# Redesigning a minibinder for a blue copper domain protein

Our target was a blue (type 1) copper domain-containing protein from Planctomycetota.

Target sequence: MLNKLKFAFISLMAAGLSFCLGNVSTAYDEPPATVIVQVIALGAPIEHADVSVGDNSDTTGHNGNKVFQVHRGTYTVSCSGPHGGSGSTEITVNPGEITQVTFDLGAEGLHASGGH

Starting binder: QPPARFTFRKLRSDGGDDARAYVRYLIEQDRRDFAIDNLLDYVEERARAAGDDDPDAERIYRRVYDMSNEELLALAEEAGLEDAVEALRRAL

Every structure and outcome you will meet here was predicted by a model, and none has been tested in the lab.

## R9N and A19F

We began with the binder's Arg9, on its strand, which made a backbone hydrogen bond with target Gln100, and its Ala19, on the first helix, which grazed target Ile98. They became asparagine and phenylalanine.

Predicted binding was sharply reduced. The model could not place this variant reliably, so we had no new contacts to read. Asparagine is a poor strand former and phenylalanine needs room, so either may have contributed.

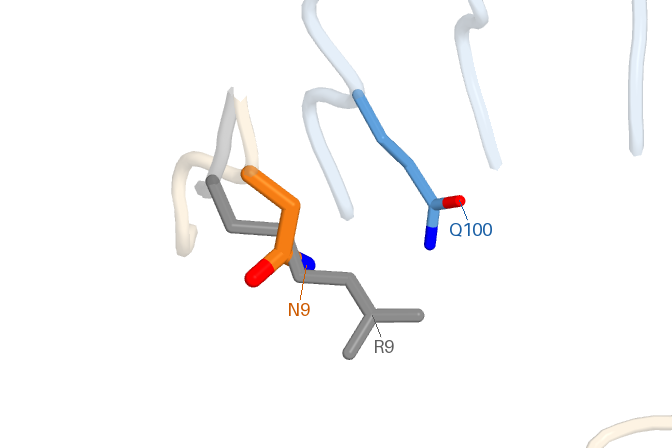
R9N beside target Gln100, with the old side chain gray, the new one orange and target residues blue. Only one of the repeated predictions is pictured each time, with dashes for its possible hydrogen bonds; a bond that most other predictions lack is treated as absent in the text.

## F6I and D33A

Next, binder Phe6 became isoleucine and Asp33 became alanine. Phe6 had rested on target Thr89 and Phe103, while Asp33, on the first helix, had hydrogen-bonded to the backbone of target His62.

The modelled interaction got weaker. Ile6 kept both partners and also reached target Gly87 and Ser88, but Ala33 held nothing. Alanine's side chain cannot accept a hydrogen bond, which was a plausible cost, though losing the aromatic ring may also have mattered.

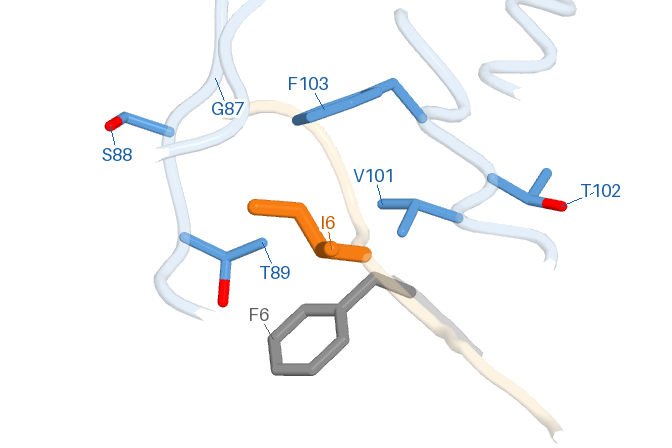
F6I with target Gly87, Ser88, Thr89 and Phe103.

## R9M, L11A and Y61H

This step revisited binder Arg9, the partner of target Gln100, and changed two other binder residues. Leu11, just past the strand, had lain against target Ile98 and bonded to its backbone. Tyr61, on the second helix, had hydrogen-bonded to target His62.

Predicted binding was essentially unchanged, and we kept the starting design. The binder shifted: Met9 only brushed target Gln100, Ala11 brushed target Ile98 and Thr99, and His61 had no lasting partner. Binder Asp37 also came near the like-charged target Glu47. The contacts did not explain why all this cost so little.

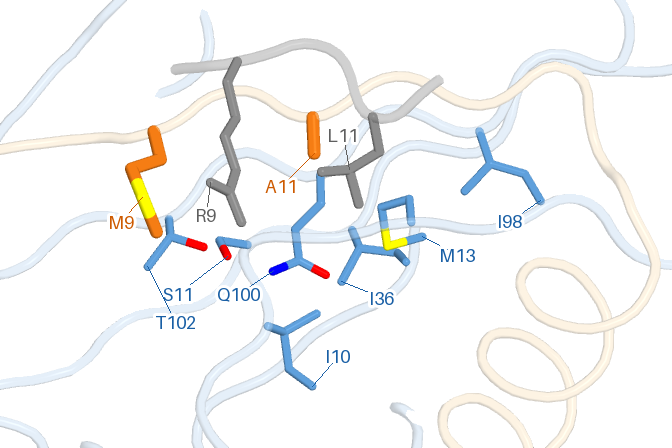
L11A and R9M with target Ile36, Ile98, Gln100 and Thr102.

## K10D and V23I

Now consider binder Lys10, at the strand's end. It formed a salt bridge with target Glu97 and a hydrogen bond to the backbone of target Thr92. It became aspartate, while binder Val23, nestled against target Thr34, Ile36 and Ile98, became isoleucine.

By the model, this variant was far less likely to bind, and no dependable complex emerged. Aspartate would put a negative charge near that glutamate, and isoleucine may have crowded a snug site.

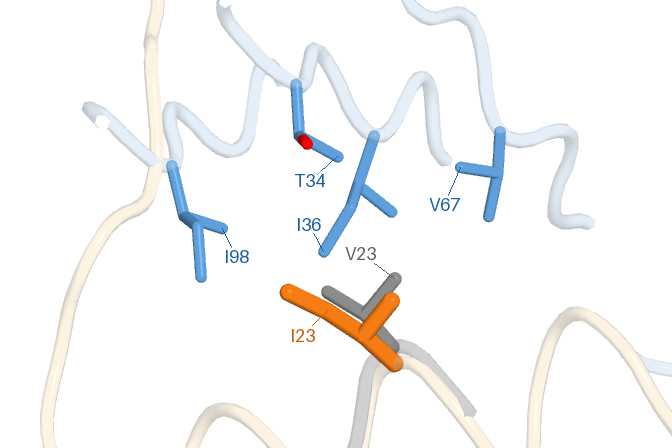
V23I, laid onto the earlier design's pose, with target Thr34, Ile36, Val67 and Ile98.

## R9W, K10T and D30T

Here binder Arg9 and Lys10, which held target Gln100, Thr92 and Glu97, became tryptophan and threonine. So that you have the whole set, binder Asp30, on the first helix and salt-bridged to target Lys66, also became threonine.

Predicted binding was reduced. The binder's strand slid along the target: Trp9 paired with target Thr102 and touched target Ile40, while Thr7 took over target Asp104 from Arg5. Binder Thr10 lay on target Val101, and Thr30 hardly reached target Lys66. Perhaps the lysine had helped hold the strand in register.

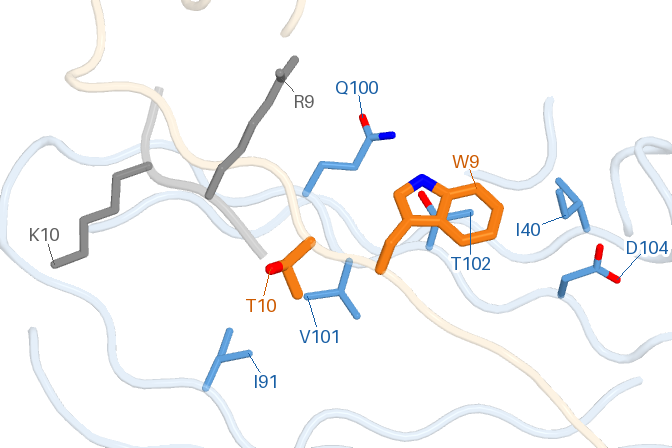
R9W and K10T with target Ile40, Val101 and Thr102, the old binder laid onto the new pose.

## Y22E and V23L

On the binder's first helix, Tyr22 leaned on target Ile36, and Val23 met target Thr34, Ile36 and Ile98. They became glutamate and leucine.

The modelled interaction got much weaker, with no trustworthy placement. A charge suits a greasy patch poorly, and this was another enlargement of Val23. Either could have been responsible.

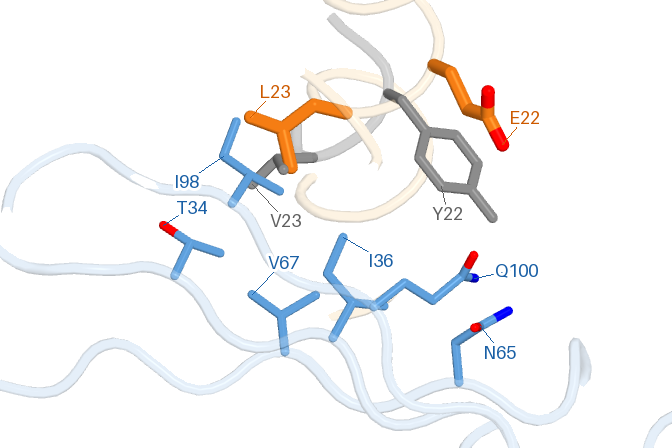
V23L and Y22E with target Thr34, Ile36 and Ile98.

## R5L, T7E and Q29H

Binder Arg5 and Thr7 paired through their backbones with target Asp104 and Thr102, while Gln29, on the first helix, skimmed target Asn63. They became leucine, glutamate and histidine.

Predicted binding fell steeply, and the model settled on no clear arrangement. Backbone bonds do not require particular side chains, but threonine favors strands, and these changes made the strand more negative near the target's aspartate. Both were possible explanations.

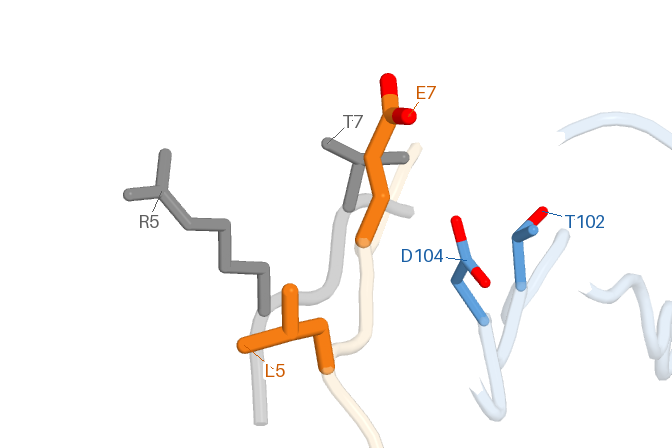
R5L and T7E with target Thr102 and Asp104.

## R12G, D30N and R59A

Still working from the starting design, this step turned binder Asp30, the salt-bridge partner of target Lys66, into asparagine. Binder Arg12, in a loop, and Arg59, on the second helix, had no regular target contact and became glycine and alanine.

Predicted binding improved, making this the best design so far. Asn30 still lay against target Lys66 and now hydrogen-bonded to the backbone of target Asn65 and Val67. Unlike aspartate, its amide can donate as well as accept hydrogen bonds, which probably suited that exposed backbone.

Binder Lys10 also gained a bond to target Thr99, and Asp33 settled against target Gly61. Gly12 and Ala59 stayed clear of the target, but we could not rule out their help.

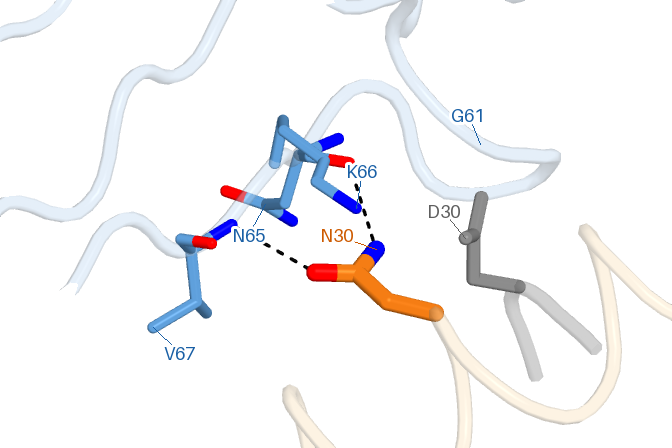
D30N with target Asn65, Lys66 and Val67.

## P3D and F8V

In that new design, binder Phe8 touched target Ile91, Thr99 and Val101, while Pro3, ahead of the strand, had no steady partner. They became valine and aspartate, respectively.

The modelled interaction got stronger, and both changes were carried forward. Val8 touched only target Ile91, and Asp3 made a backbone hydrogen bond with target Ser86. Proline lacks a backbone NH, so removing it may have let the pairing extend. Valine's preference for strands may also have offset its smaller surface.

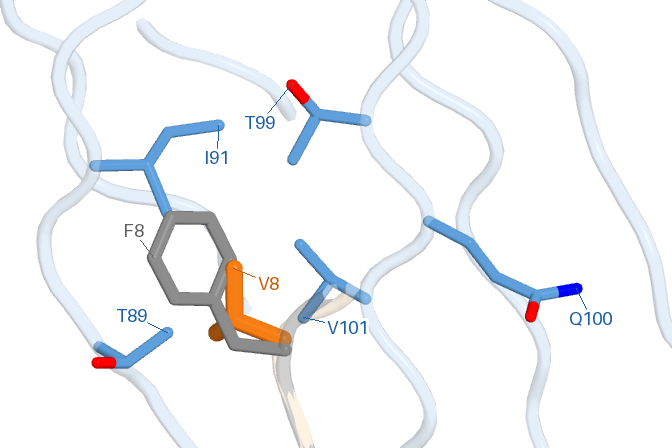
F8V with target Ile91, Thr99 and Val101.

## D33Y and Y65I

Binder Asp33 sat against target Gly61 and bonded to the backbone of target His62. Binder Tyr65, on the second helix, rested on that same histidine. They became tyrosine and isoleucine.

The result was less likely to bind, by the model. Tyr33 touched the histidine without the hydrogen bond, and Ile65 lost hold of it. Binder Asn30 also let go of target Lys66 and Val67, suggesting that the disturbance had spread along the helix.

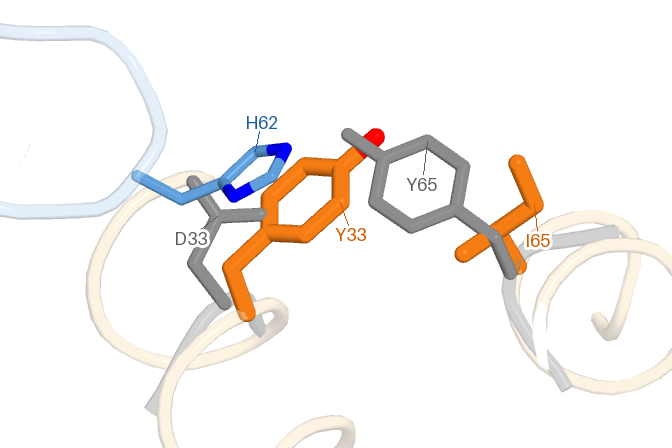
D33Y and Y65I with target His62, the old binder laid onto the new pose.

## E28R and L92Q

Neither binder Glu28, on the first helix, nor Leu92, at the chain's end, touched the target consistently. They became arginine and glutamine.

Predicted binding improved, and this became the best design so far. Neither new residue engaged the target, so the contacts offered no explanation. An effect on the binder's own fold or charge was conceivable.

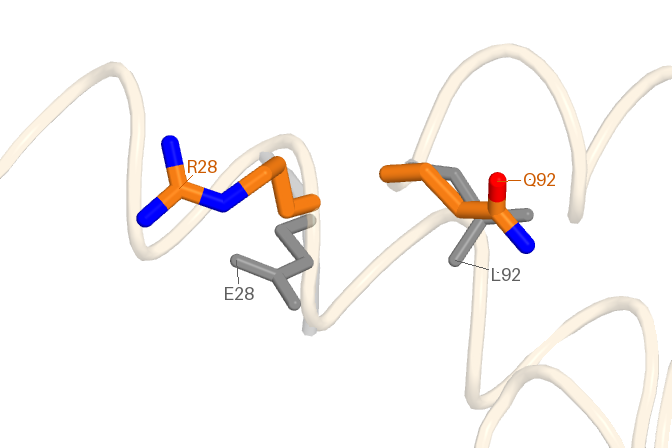
E28R and L92Q, the old binder laid onto the new pose, with no target residue close enough to draw.

## A19L and Y65L

Binder Ala19, which grazed target Ile98, and Tyr65, which lay on target His62, both became leucine.

By the model, binding was about as likely as before, so neither change was kept. Leu19 pressed against target Ile98, and Leu65 preserved the histidine contact. Binder Gly12 gained a backbone bond to target Ile98, but Lys10 lost its bond to target Thr99 and Tyr22 left target Ile36. Gains and losses seemed to cancel.

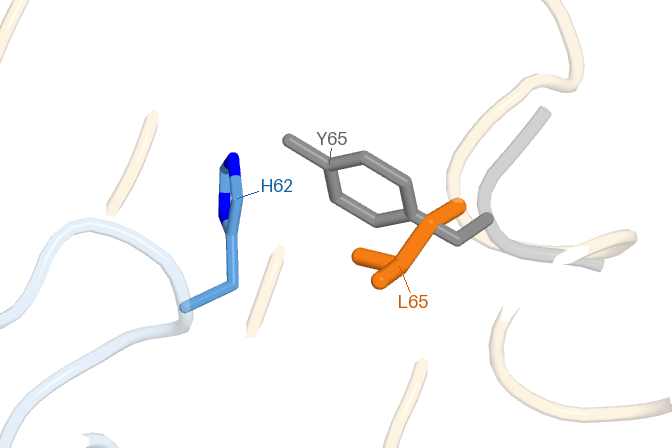
Y65L with target His62.

## K10R, I27M and R31A

By now binder Lys10 engaged target Thr92, Glu97 and Thr99. It became arginine. On the binder's first helix, Ile27, which touched target Val67, became methionine, and Arg31, with no steady partner, became alanine.

The modelled interaction weakened. Arg10 kept the salt bridge and the bond to target Thr99, but lost the bond to target Thr92 and its close packing. Met27 additionally reached target Gln69, while binder Tyr61 stopped packing against target His62. Positive charge alone may have been insufficient, though the helix changes were suspects too.

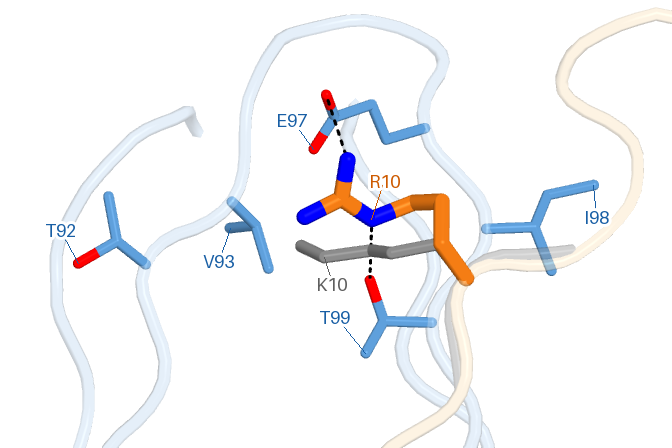
K10R with target Thr92, Glu97 and Thr99.

## I27M, R31A and Y61E

The same helix changes returned, again replacing binder Ile27, against target Val67, and the unpartnered Arg31. This time binder Tyr61 became glutamate. It had hydrogen-bonded to target Glu47 and His62 and leaned on the latter.

Predicted binding was again reduced. Met27 stayed on target Val67, Ala31 touched nothing, and Glu61 merely brushed target His48. Acid near the target's glutamate may have hurt, since histidine at this position had been tolerated. Alternatively, the shared helix changes may have lowered both variants.

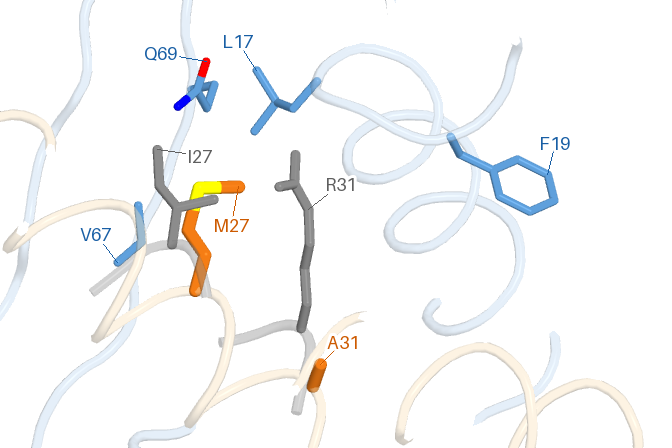
I27M and R31A with target Val67 and Gln69.

## R9E and D33R

This step reversed two binder charges: Arg9, paired with target Gln100, and Asp33, which lay against target Gly61 and His62 and bonded to the latter's backbone.

The variant was much less likely to bind, by the model. Glu9 kept its backbone bond, but Arg33 touched only target Gly61, and binder Tyr61 lost target His62. That loop appeared to prefer a short hydrogen-bond acceptor, although a more negative strand could also have contributed.

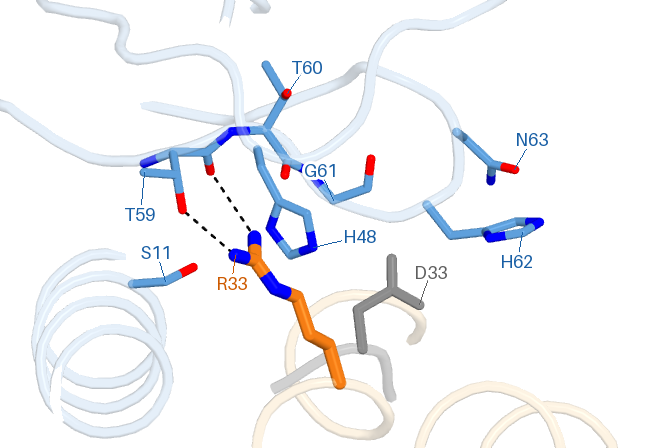
D33R with target Gly61, His62 and Asn63.

## K10G and L26V

Binder Lys10, holding target Thr92, Glu97 and Thr99, became glycine. Binder Leu26, which spanned target Ile36, Asn65 and Val67 from the first helix, became valine.

Predicted binding dropped a long way. Gly10 only skimmed target Ile98, and Val26 no longer reached target Ile36. Binder Tyr22 gained a hydrogen bond to target Gln100, but this apparently could not make up for shortening side chains on both strand and helix.

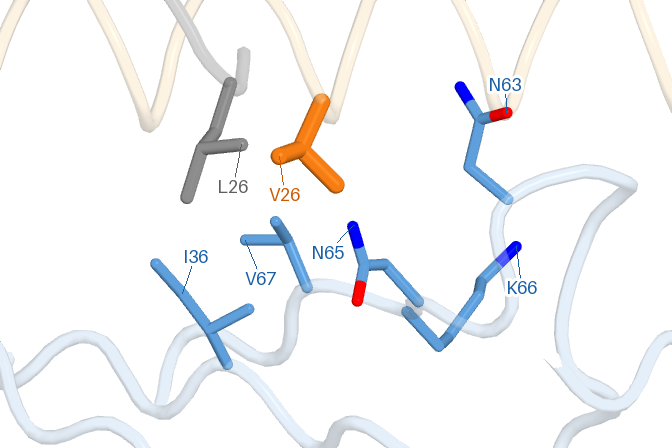
L26V with target Ile36, Asn65 and Val67.

## The design with P3D, F8V, R12G, E28R, D30N, R59A and L92Q

The best design overall came from the E28R and L92Q step and carried these seven changes. By the model, it was far more likely to bind than the starting design, and its interface was predicted with confidence.

Final binder: QPDARFTVRKLGSDGGDDARAYVRYLIRQNRRDFAIDNLLDYVEERARAAGDDDPDAEAIYRRVYDMSNEELLALAEEAGLEDAVEALRRAQ

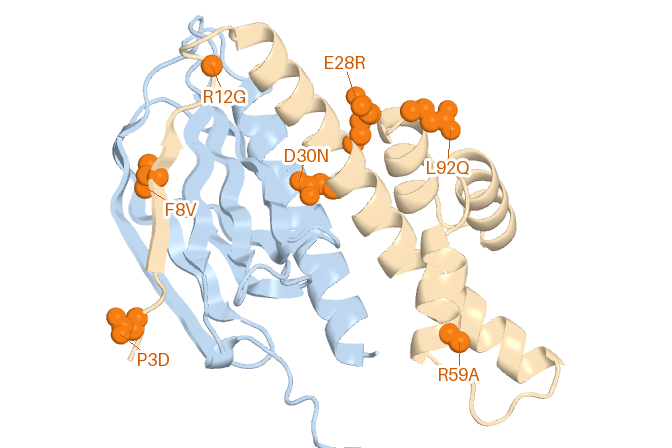
The final complex, with the target pale blue, the binder pale orange and side chains that differ from the start as orange spheres.

So what does this target want? Remember that our changes always came in groups, which leaves individual preferences as inferences.

The predictions favor a binder strand paired with the target from Ile98 to Asp104, with further backbone bonding at target Ser86. They favor hydrophobic residues at binder positions 6 and 8, here phenylalanine and valine, facing target Phe103 and Ile91. At position 10 they favor lysine, reaching target Thr92, Glu97 and Thr99. Every variant that replaced it fared worse.

On the binder's first helix, they favor Tyr22, a compact Val23, Leu26 and Ile27 covering target Thr34, Ile36, Val67 and Ile98. Beyond that patch, they favor short polar side chains that bond to target backbone: Asn30 for target Asn65 and Val67, and Asp33 for target His62. Binder Tyr61 and Tyr65 also held that histidine, though both looked more negotiable.

Finally, the predictions argue against acidic residues at binder positions 7, 9, 10, 22 and 61, against enlarging Val23 or shortening Leu26, and against giving up Asp33.